The target is a NADAR domain-containing protein from Agaricomycetidae.

Target sequence: MPVPEPAEPSPPVIPDTRPDIPPSVIRITFDNEYRDFCNHSFHRVLYNNQTYDTAMHLFEAMKFLPDNPQIADNIRLCKNIGDVFPLSANFAQYQRSDWGDVHKTILEEVLYHKYGQNPDVRNLLLSTGSAELVYSDPNDSYWGEGPGGQGQNHLGKALMRVRERLKAMGYKK

Starting minibinder: KKYSSVDDLDDYNKSNLNRAIFLYLLRKKESGDGSDDDDILKRYAKVFGLSYELFVKVFKKIEKRFFQ

Predicted complex (target, then binder):
């Protein structure tokens, strides 16, 4: 399991003269400046000595670990992100039986690896300060905010927890 | 398990359905190939316990948003 890089001292940041106050709520869409917080972004993740092309590859592969490592490997080796869900769906009957209990914890760990290992998106995540992060998808009331903003936003919650874990490790904006 | 409406899926499975369709569409856009893959779409419907006709209704809704 890779260890995040130790924090390096940063030079003092002299802000440019414009006010740059982060908003209290930041919305994540697939096409705005926070699009790389989506799990399909091309940010490789090393996990258990194997490389996954995206957080999505790893999250879907973990449905089949530890009991079906060959299925997890087929998912890992998908070159086109669009093939990941058809492949995992094809093997849904072999998914770990506790997935319903663990998938939110697993997502947080996947994201911890993504942001621990990829400085560009780590710095973007830290730049959000203490803002509430909202996955803005009106068709997704579980991971996102849903059509009326009443969704559970579990992706945003996982990102905020990862942001706090990275701060605790000594990383700074 | 078969559902007579998409609204009978719980929020987690509705999210998974939405994401599956989104990534299928993303694959089509990235490949530049508009080839139909009805076999994949029929597998998706089956996995979520939906008739192909119900699945296609959700697919068209998301496809419309994806290309806006």
């Amino acid at each position: 399991m890779p260890v995040p890089e130790p924090a390096e001292p940063s030079p003092p940041v002299i802000p440019d003269t414009r006010p740059d106050i982060p908003p209290s709520v930041i919305r994540i869409t697939f096409d705005n400046e926070y699009r790389d917080f989506c799990n399909h972004s091309f940010h490789r993740v090393l996990y258990n000595n194997q490389t996954y092309d995206t957080a999505m590859h790893l999250f879907e592969a973990m449905k089949f670990l530890p009991d079906n490592p060959q299925i997890a490997d087929n998912i890992r080796l998908c070159k086109n992100i669009g093939d990941v869900f058809p492949l995992s769906a094809n093997f849904a009957q072999y998914q770990r039986s506790d997935w319903g209990d663990v998938h939110k914890t697993i997502l947080e760990e996947v994201l911890y690896h993504k942001y621990g290992q990829n400085p560009d998106v780590r710095n973007l995540l830290l730049s959000t300060g203490s803002a509430e992060l909202v996955y803005s998808d009106p068709n997704d009331s579980y991971w996102g905010e849903g059509p009326g903003g009443q969704g559970q936003n579990h992706l945003g919650k996982a990102l905020m927890r990862v942001r706090e874990r990275l701060k605790a490790m000594g990383y700074k904006k | 398990k078969k559902y007579s409406s998409v609204d009978d899926l719980d929020d987690y499975n509705k999210s998974n359905l939405n994401r599956a369709i989104f990534l299928y569409l993303l694959r089509k856009k990235e490949s530049g190939d508009g080839s139909d893959d009805d076999d994949i779409l029929k597998r998706y419907a089956k996995v979520f316990g939906l008739s192909y006709e119900l699945f296609v209704k959700v697919f068209k809704k998301i496809e419309k948003r994806f290309f806006q």

All structures and binding outcomes here are computed predictions, and none has been measured in an experiment.

The first mutant swaps the binder's Arg19 to His, in helix 1, and is expected to leave affinity about where it was. Arginine only grazes the target's Met56, Phe85 and Trp143, while histidine settles against Met56. That closer fit apparently offers too little to matter, so the starting design remains the running best.

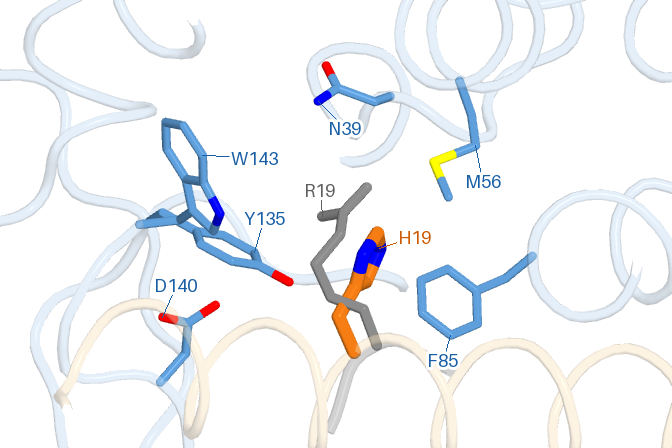
Arg19 to His, with the old side chain in gray, the new one in orange and target residues, including Met56, Phe85 and Trp143, in blue. These views use one predicted model apiece and draw its polar contacts as dashes; some don't hold up in repeat predictions, and the text doesn't count them.

In the binder's helix 2, Arg43 to Gln is predicted to be neutral. A faint touch on the target's Asn90 gives way to an equally faint one on Pro86. Elsewhere, binder Leu23 meets target Ile81 and binder Tyr44 hydrogen-bonds to the backbone of target Gly82, with no net benefit. The swap is not kept.

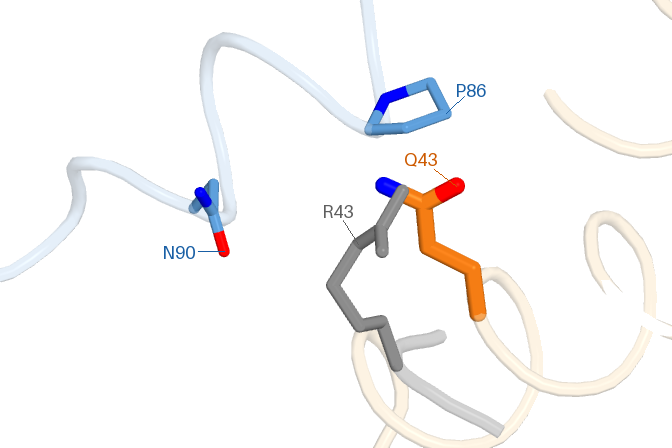
Arg43 to Gln, beside the target's Pro86 and Asn90.

Swapping the binder's Tyr12 to Trp, in helix 1, is expected to hurt. Tyrosine hydrogen-bonds to the target's Trp99 and nestles among His103, Tyr142 and Trp143. The mutant cannot be placed reliably on the target, so its contacts are unknown. Tryptophan is bulkier and lacks the hydroxyl, and it may fit this aromatic pocket less well. Tyr12 stays.

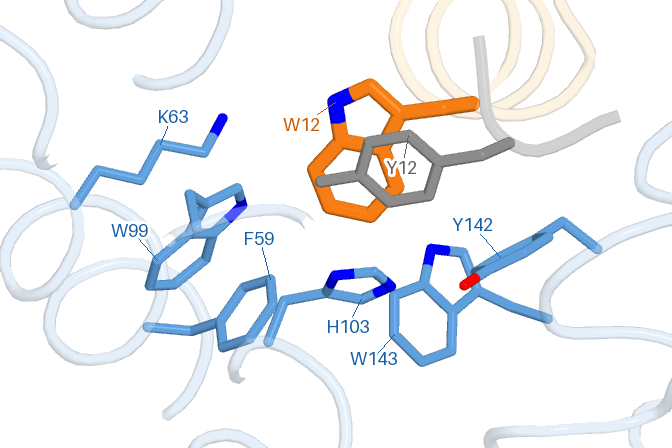
Tyr12 to Trp, among the target's Trp99, His103, Tyr142 and Trp143.

Changing the binder's Arg19 to Met gives a predicted gain. Where arginine made only glancing contact, methionine lies against the target's Phe30, Met56 and Phe85. A flexible, uncharged chain probably suits this largely hydrophobic patch better than a charged group, which is costly to take out of water. This mutant becomes the running best.

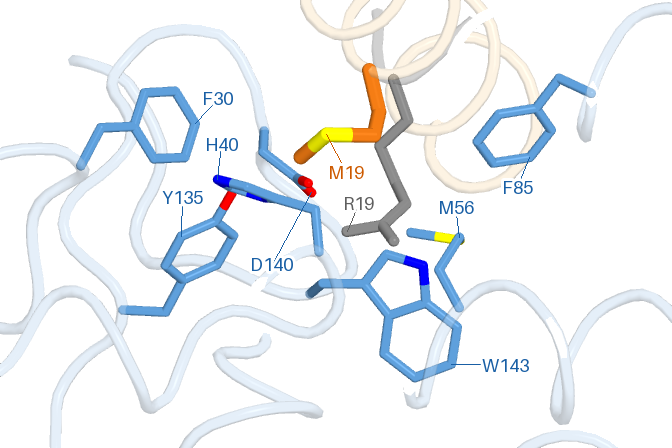
Arg19 to Met, with target residues including Phe30, Met56 and Phe85.

At the next binder position in helix 1, Ala20 to Asp brings a large predicted loss. Alanine's methyl group rests on the target's Phe85, and with aspartate no dependable bound arrangement emerges. A likely cause is the cost of pressing a negative charge against a nonpolar surface. The swap is dropped.

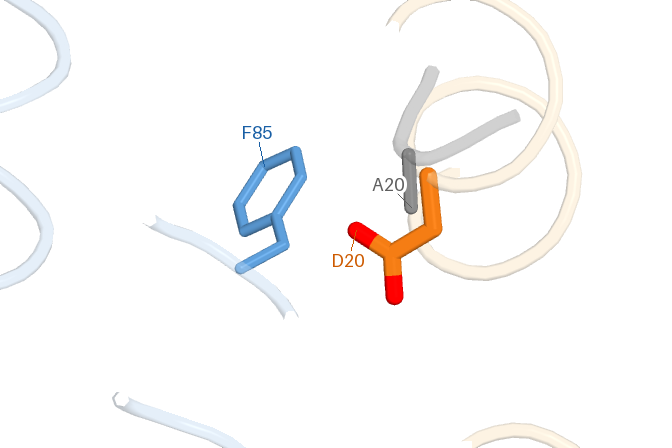
Ala20 to Asp, next to the target's Phe85.

The binder's Ala20 to Thr is expected to enhance affinity greatly. The side chain's contact moves from the target's Phe85 to Pro86. In helix 2, binder Tyr44 gains a hydrogen bond to target Asp83, and binder Val47 shifts from target Ala89 to Pro86. Threonine adds modest bulk without aspartate's charge, which may seat both helices better on this stretch of the target. The running best now carries Met19 and Thr20.

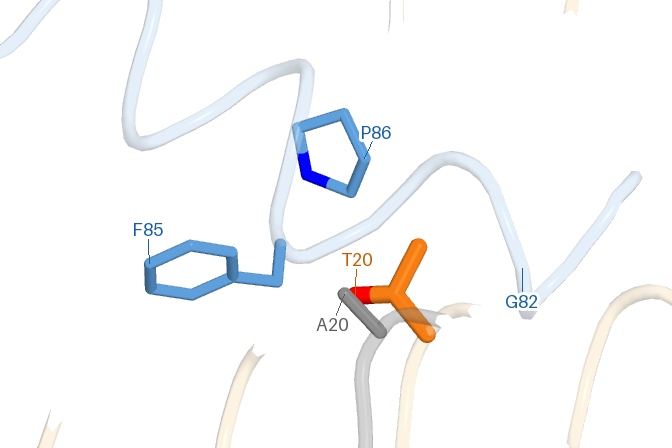
Ala20 to Thr, with the target's Gly82, Phe85 and Pro86.

Ser15 to Asp, in the binder's helix 1, is expected to reduce affinity sharply. Serine hydrogen-bonds to the target's Asp140, whereas the mutant's position on the target is uncertain. Aspartate cannot normally donate that bond and would put one negative charge beside another, which plausibly explains the loss. Ser15 is retained.

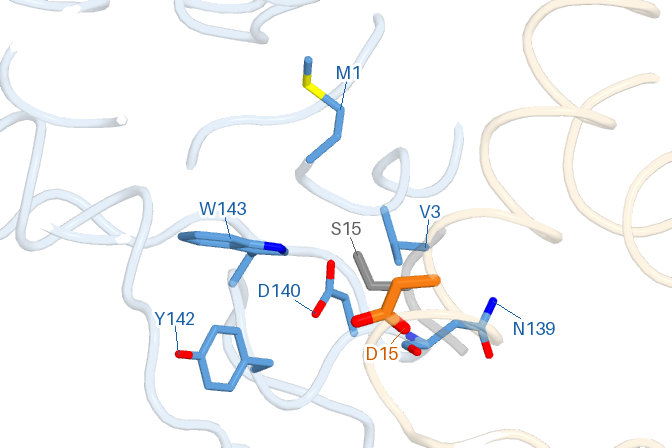
Ser15 to Asp, with target residues including Asn139, Asp140 and Tyr142.

With the binder's Met19 to Gln, predicted affinity holds about level. In the running best, methionine leans on the target's Phe30. Glutamine meets Met56 instead, and binder Arg65, in helix 3, gains a hydrogen bond to target Asn139. Glutamine is polar but similar in size, so being flexible and uncharged may matter more here than being hydrophobic. Met19 stays in place.

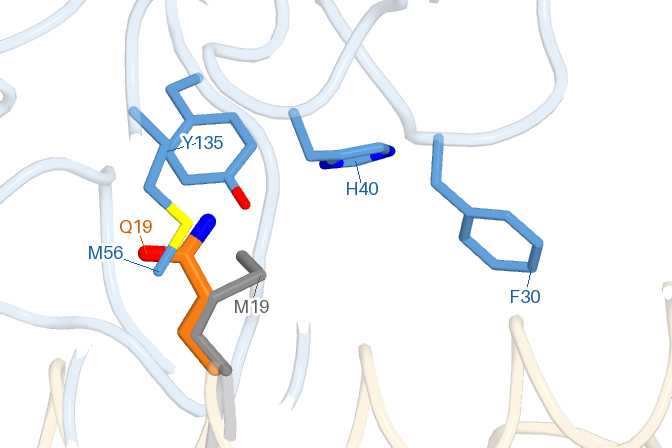
Met19 to Gln, near the target's Phe30, His40, Met56 and Tyr135.

A large predicted loss follows from Leu23 to Val, in the binder's helix 1. Leucine reaches the target's His40, Met56 and Ile81. Valine keeps His40 and touches Gly82 but lets go of Met56 and Ile81, while binder Met19 leaves target Phe30. A new contact from binder Leu26 to target His40 and a salt bridge from binder Arg65 to target Asp137 do not compensate. Valine seems too short for this recess and is not carried forward.

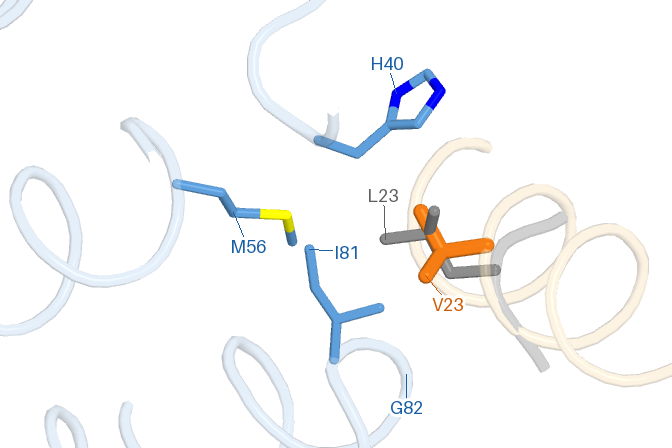
Leu23 to Val, with the target's His40, Met56, Ile81 and Gly82.

Also in the binder's helix 1, Asn13 to Leu is expected to hurt badly. Asparagine merely brushes the target's Phe85. The mutant docks differently, with leucine against target Asp140 and a backbone hydrogen bond to target Trp143. Those contacts belong to another arrangement, and asparagine's slight contact does not explain so large a loss. The running best keeps Asn13.

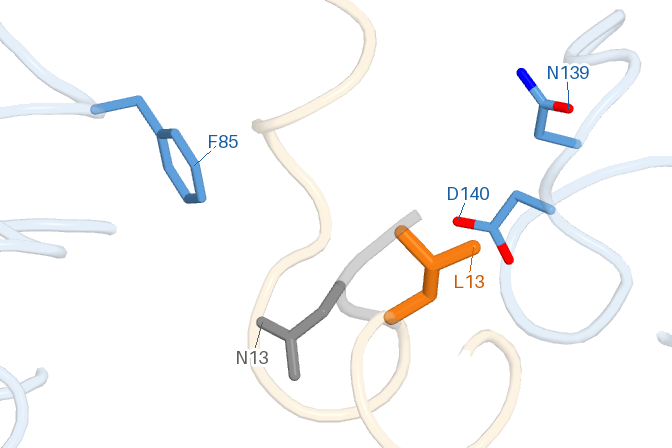
Asn13 to Leu, with the target's Phe85, Asn139 and Asp140.

Swapping the binder's Leu23 to Ala is expected to reduce affinity steeply. Alanine still touches the target's Ile81 but gives up His40 and Met56. Binder Met19 again loses target Phe30, binder Leu26 gains target His40, and binder Asn18 trades its hydrogen bond to the target's Asn139 backbone for one to Asp137. As with valine, a smaller side chain probably leaves the recess underfilled. Leu23 remains.

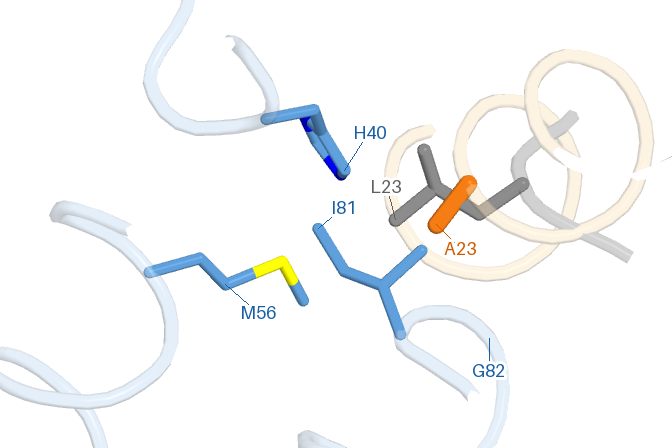
Leu23 to Ala, beside the target's His40, Met56, Ile81 and Gly82.

For Tyr44 to Leu, in the binder's helix 2, the result is a heavy predicted loss. Tyrosine lies on the target's Pro86 and hydrogen-bonds to Asp83 and the Gly82 backbone. Leucine keeps only the Pro86 contact, and binder Val47 comes away from that proline. Nonpolar contact alone appears insufficient at this position, and the swap is discarded.

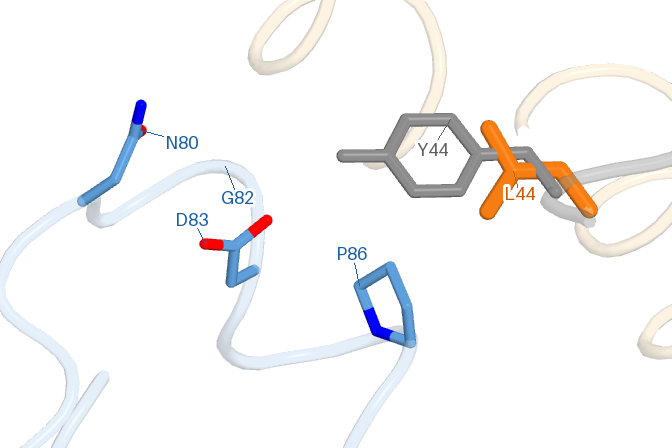
Tyr44 to Leu, with the target's Asn80, Gly82, Asp83 and Pro86.

About a turn further along the binder's helix 2, Val47 to Ala is expected to help. Both side chains touch the target's Pro86, so the differences lie elsewhere: binder Phe48 now reaches Pro86 too, and binder Met19 adds the target's His40 and Phe85. The smaller residue may let the binder settle closer. Ala47 joins Met19 and Thr20 in the running best.

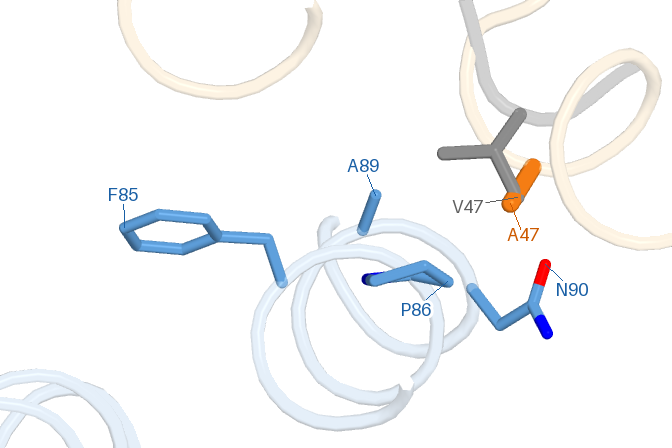
Val47 to Ala, near the target's Phe85, Pro86, Ala89 and Asn90.

The binder's Tyr44 to Lys makes no appreciable difference to predicted affinity. Lysine preserves tyrosine's hydrogen bond to the target's Gly82 backbone and its contact with Pro86, and engages Asp83 through a salt bridge. Binder Arg43 loses its own bridge to Asp83, binder Arg65 loses its bond to target Asn139, and binder Phe66 meets target Phe30. The contrast with leucine, though that was tried before Ala47, suggests that the polar bonds matter more than the ring. Tyr44 stays.

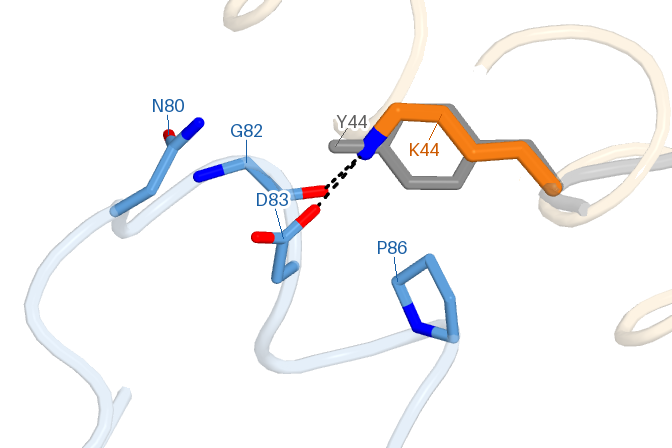
Tyr44 to Lys, beside the target's Asn80, Gly82, Asp83 and Pro86.

Arg27 to Tyr, in the binder's helix 1, gives a predicted loss. Either side chain rests against the target's Asn80. Elsewhere, binder Leu23 loses target Gly82, binder Arg65 exchanges its hydrogen bond to target Asn139 for contact with Pro138, and binder Phe66 gains target Phe30. The local contact does not explain the result, although these shifts or the missing positive charge could contribute. The swap is not kept.

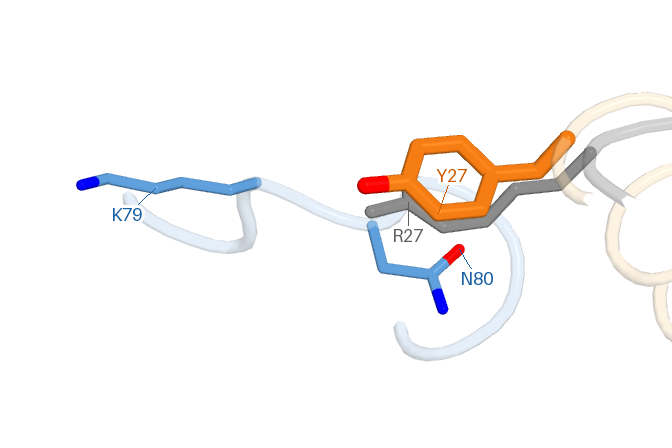
Arg27 to Tyr, with the target's Lys79 and Asn80.

The best design overall combines Arg19 to Met, Ala20 to Thr and Val47 to Ala. It is a large predicted gain over the start, and its interface is modelled with confidence.

Final sequence: KKYSSVDDLDDYNKSNLNMTIFLYLLRKKESGDGSDDDDILKRYAKAFGLSYELFVKVFKKIEKRFFQ

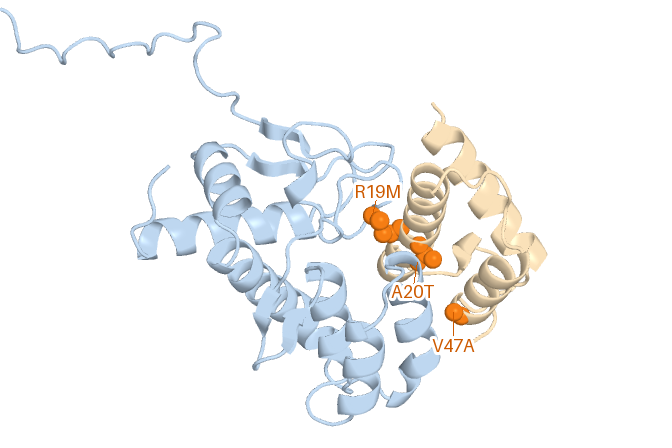
The whole final complex, with the target in pale blue, the binder in pale orange and the side chains that differ from the start as orange spheres.

The predictions favor a binder whose helix 1 carries most of the interface. They prefer Tyr12 to a bulkier ring in the target's pocket of Trp99, His103, Tyr142 and Trp143, and a small hydrogen-bond donor, Ser15, facing target Asp140. Binder position 19 suits a flexible, uncharged chain such as Met or Gln near the target's Phe30 and Met56. Position 20 does best with Thr against target Pro86, and position 23 appears to need leucine's reach toward the target's His40, Met56 and Ile81.

On the binder's helix 2, they favor a long donor at position 44, Tyr or Lys, that can engage the target's Gly82 backbone and Asp83, along with a small Ala47 over target Pro86. The binder changes they advise against are aspartate at 15 or 20, tryptophan at 12, shorter side chains at 23, a purely nonpolar leucine at 44 and, for less clear reasons, leucine at 13 or tyrosine at 27.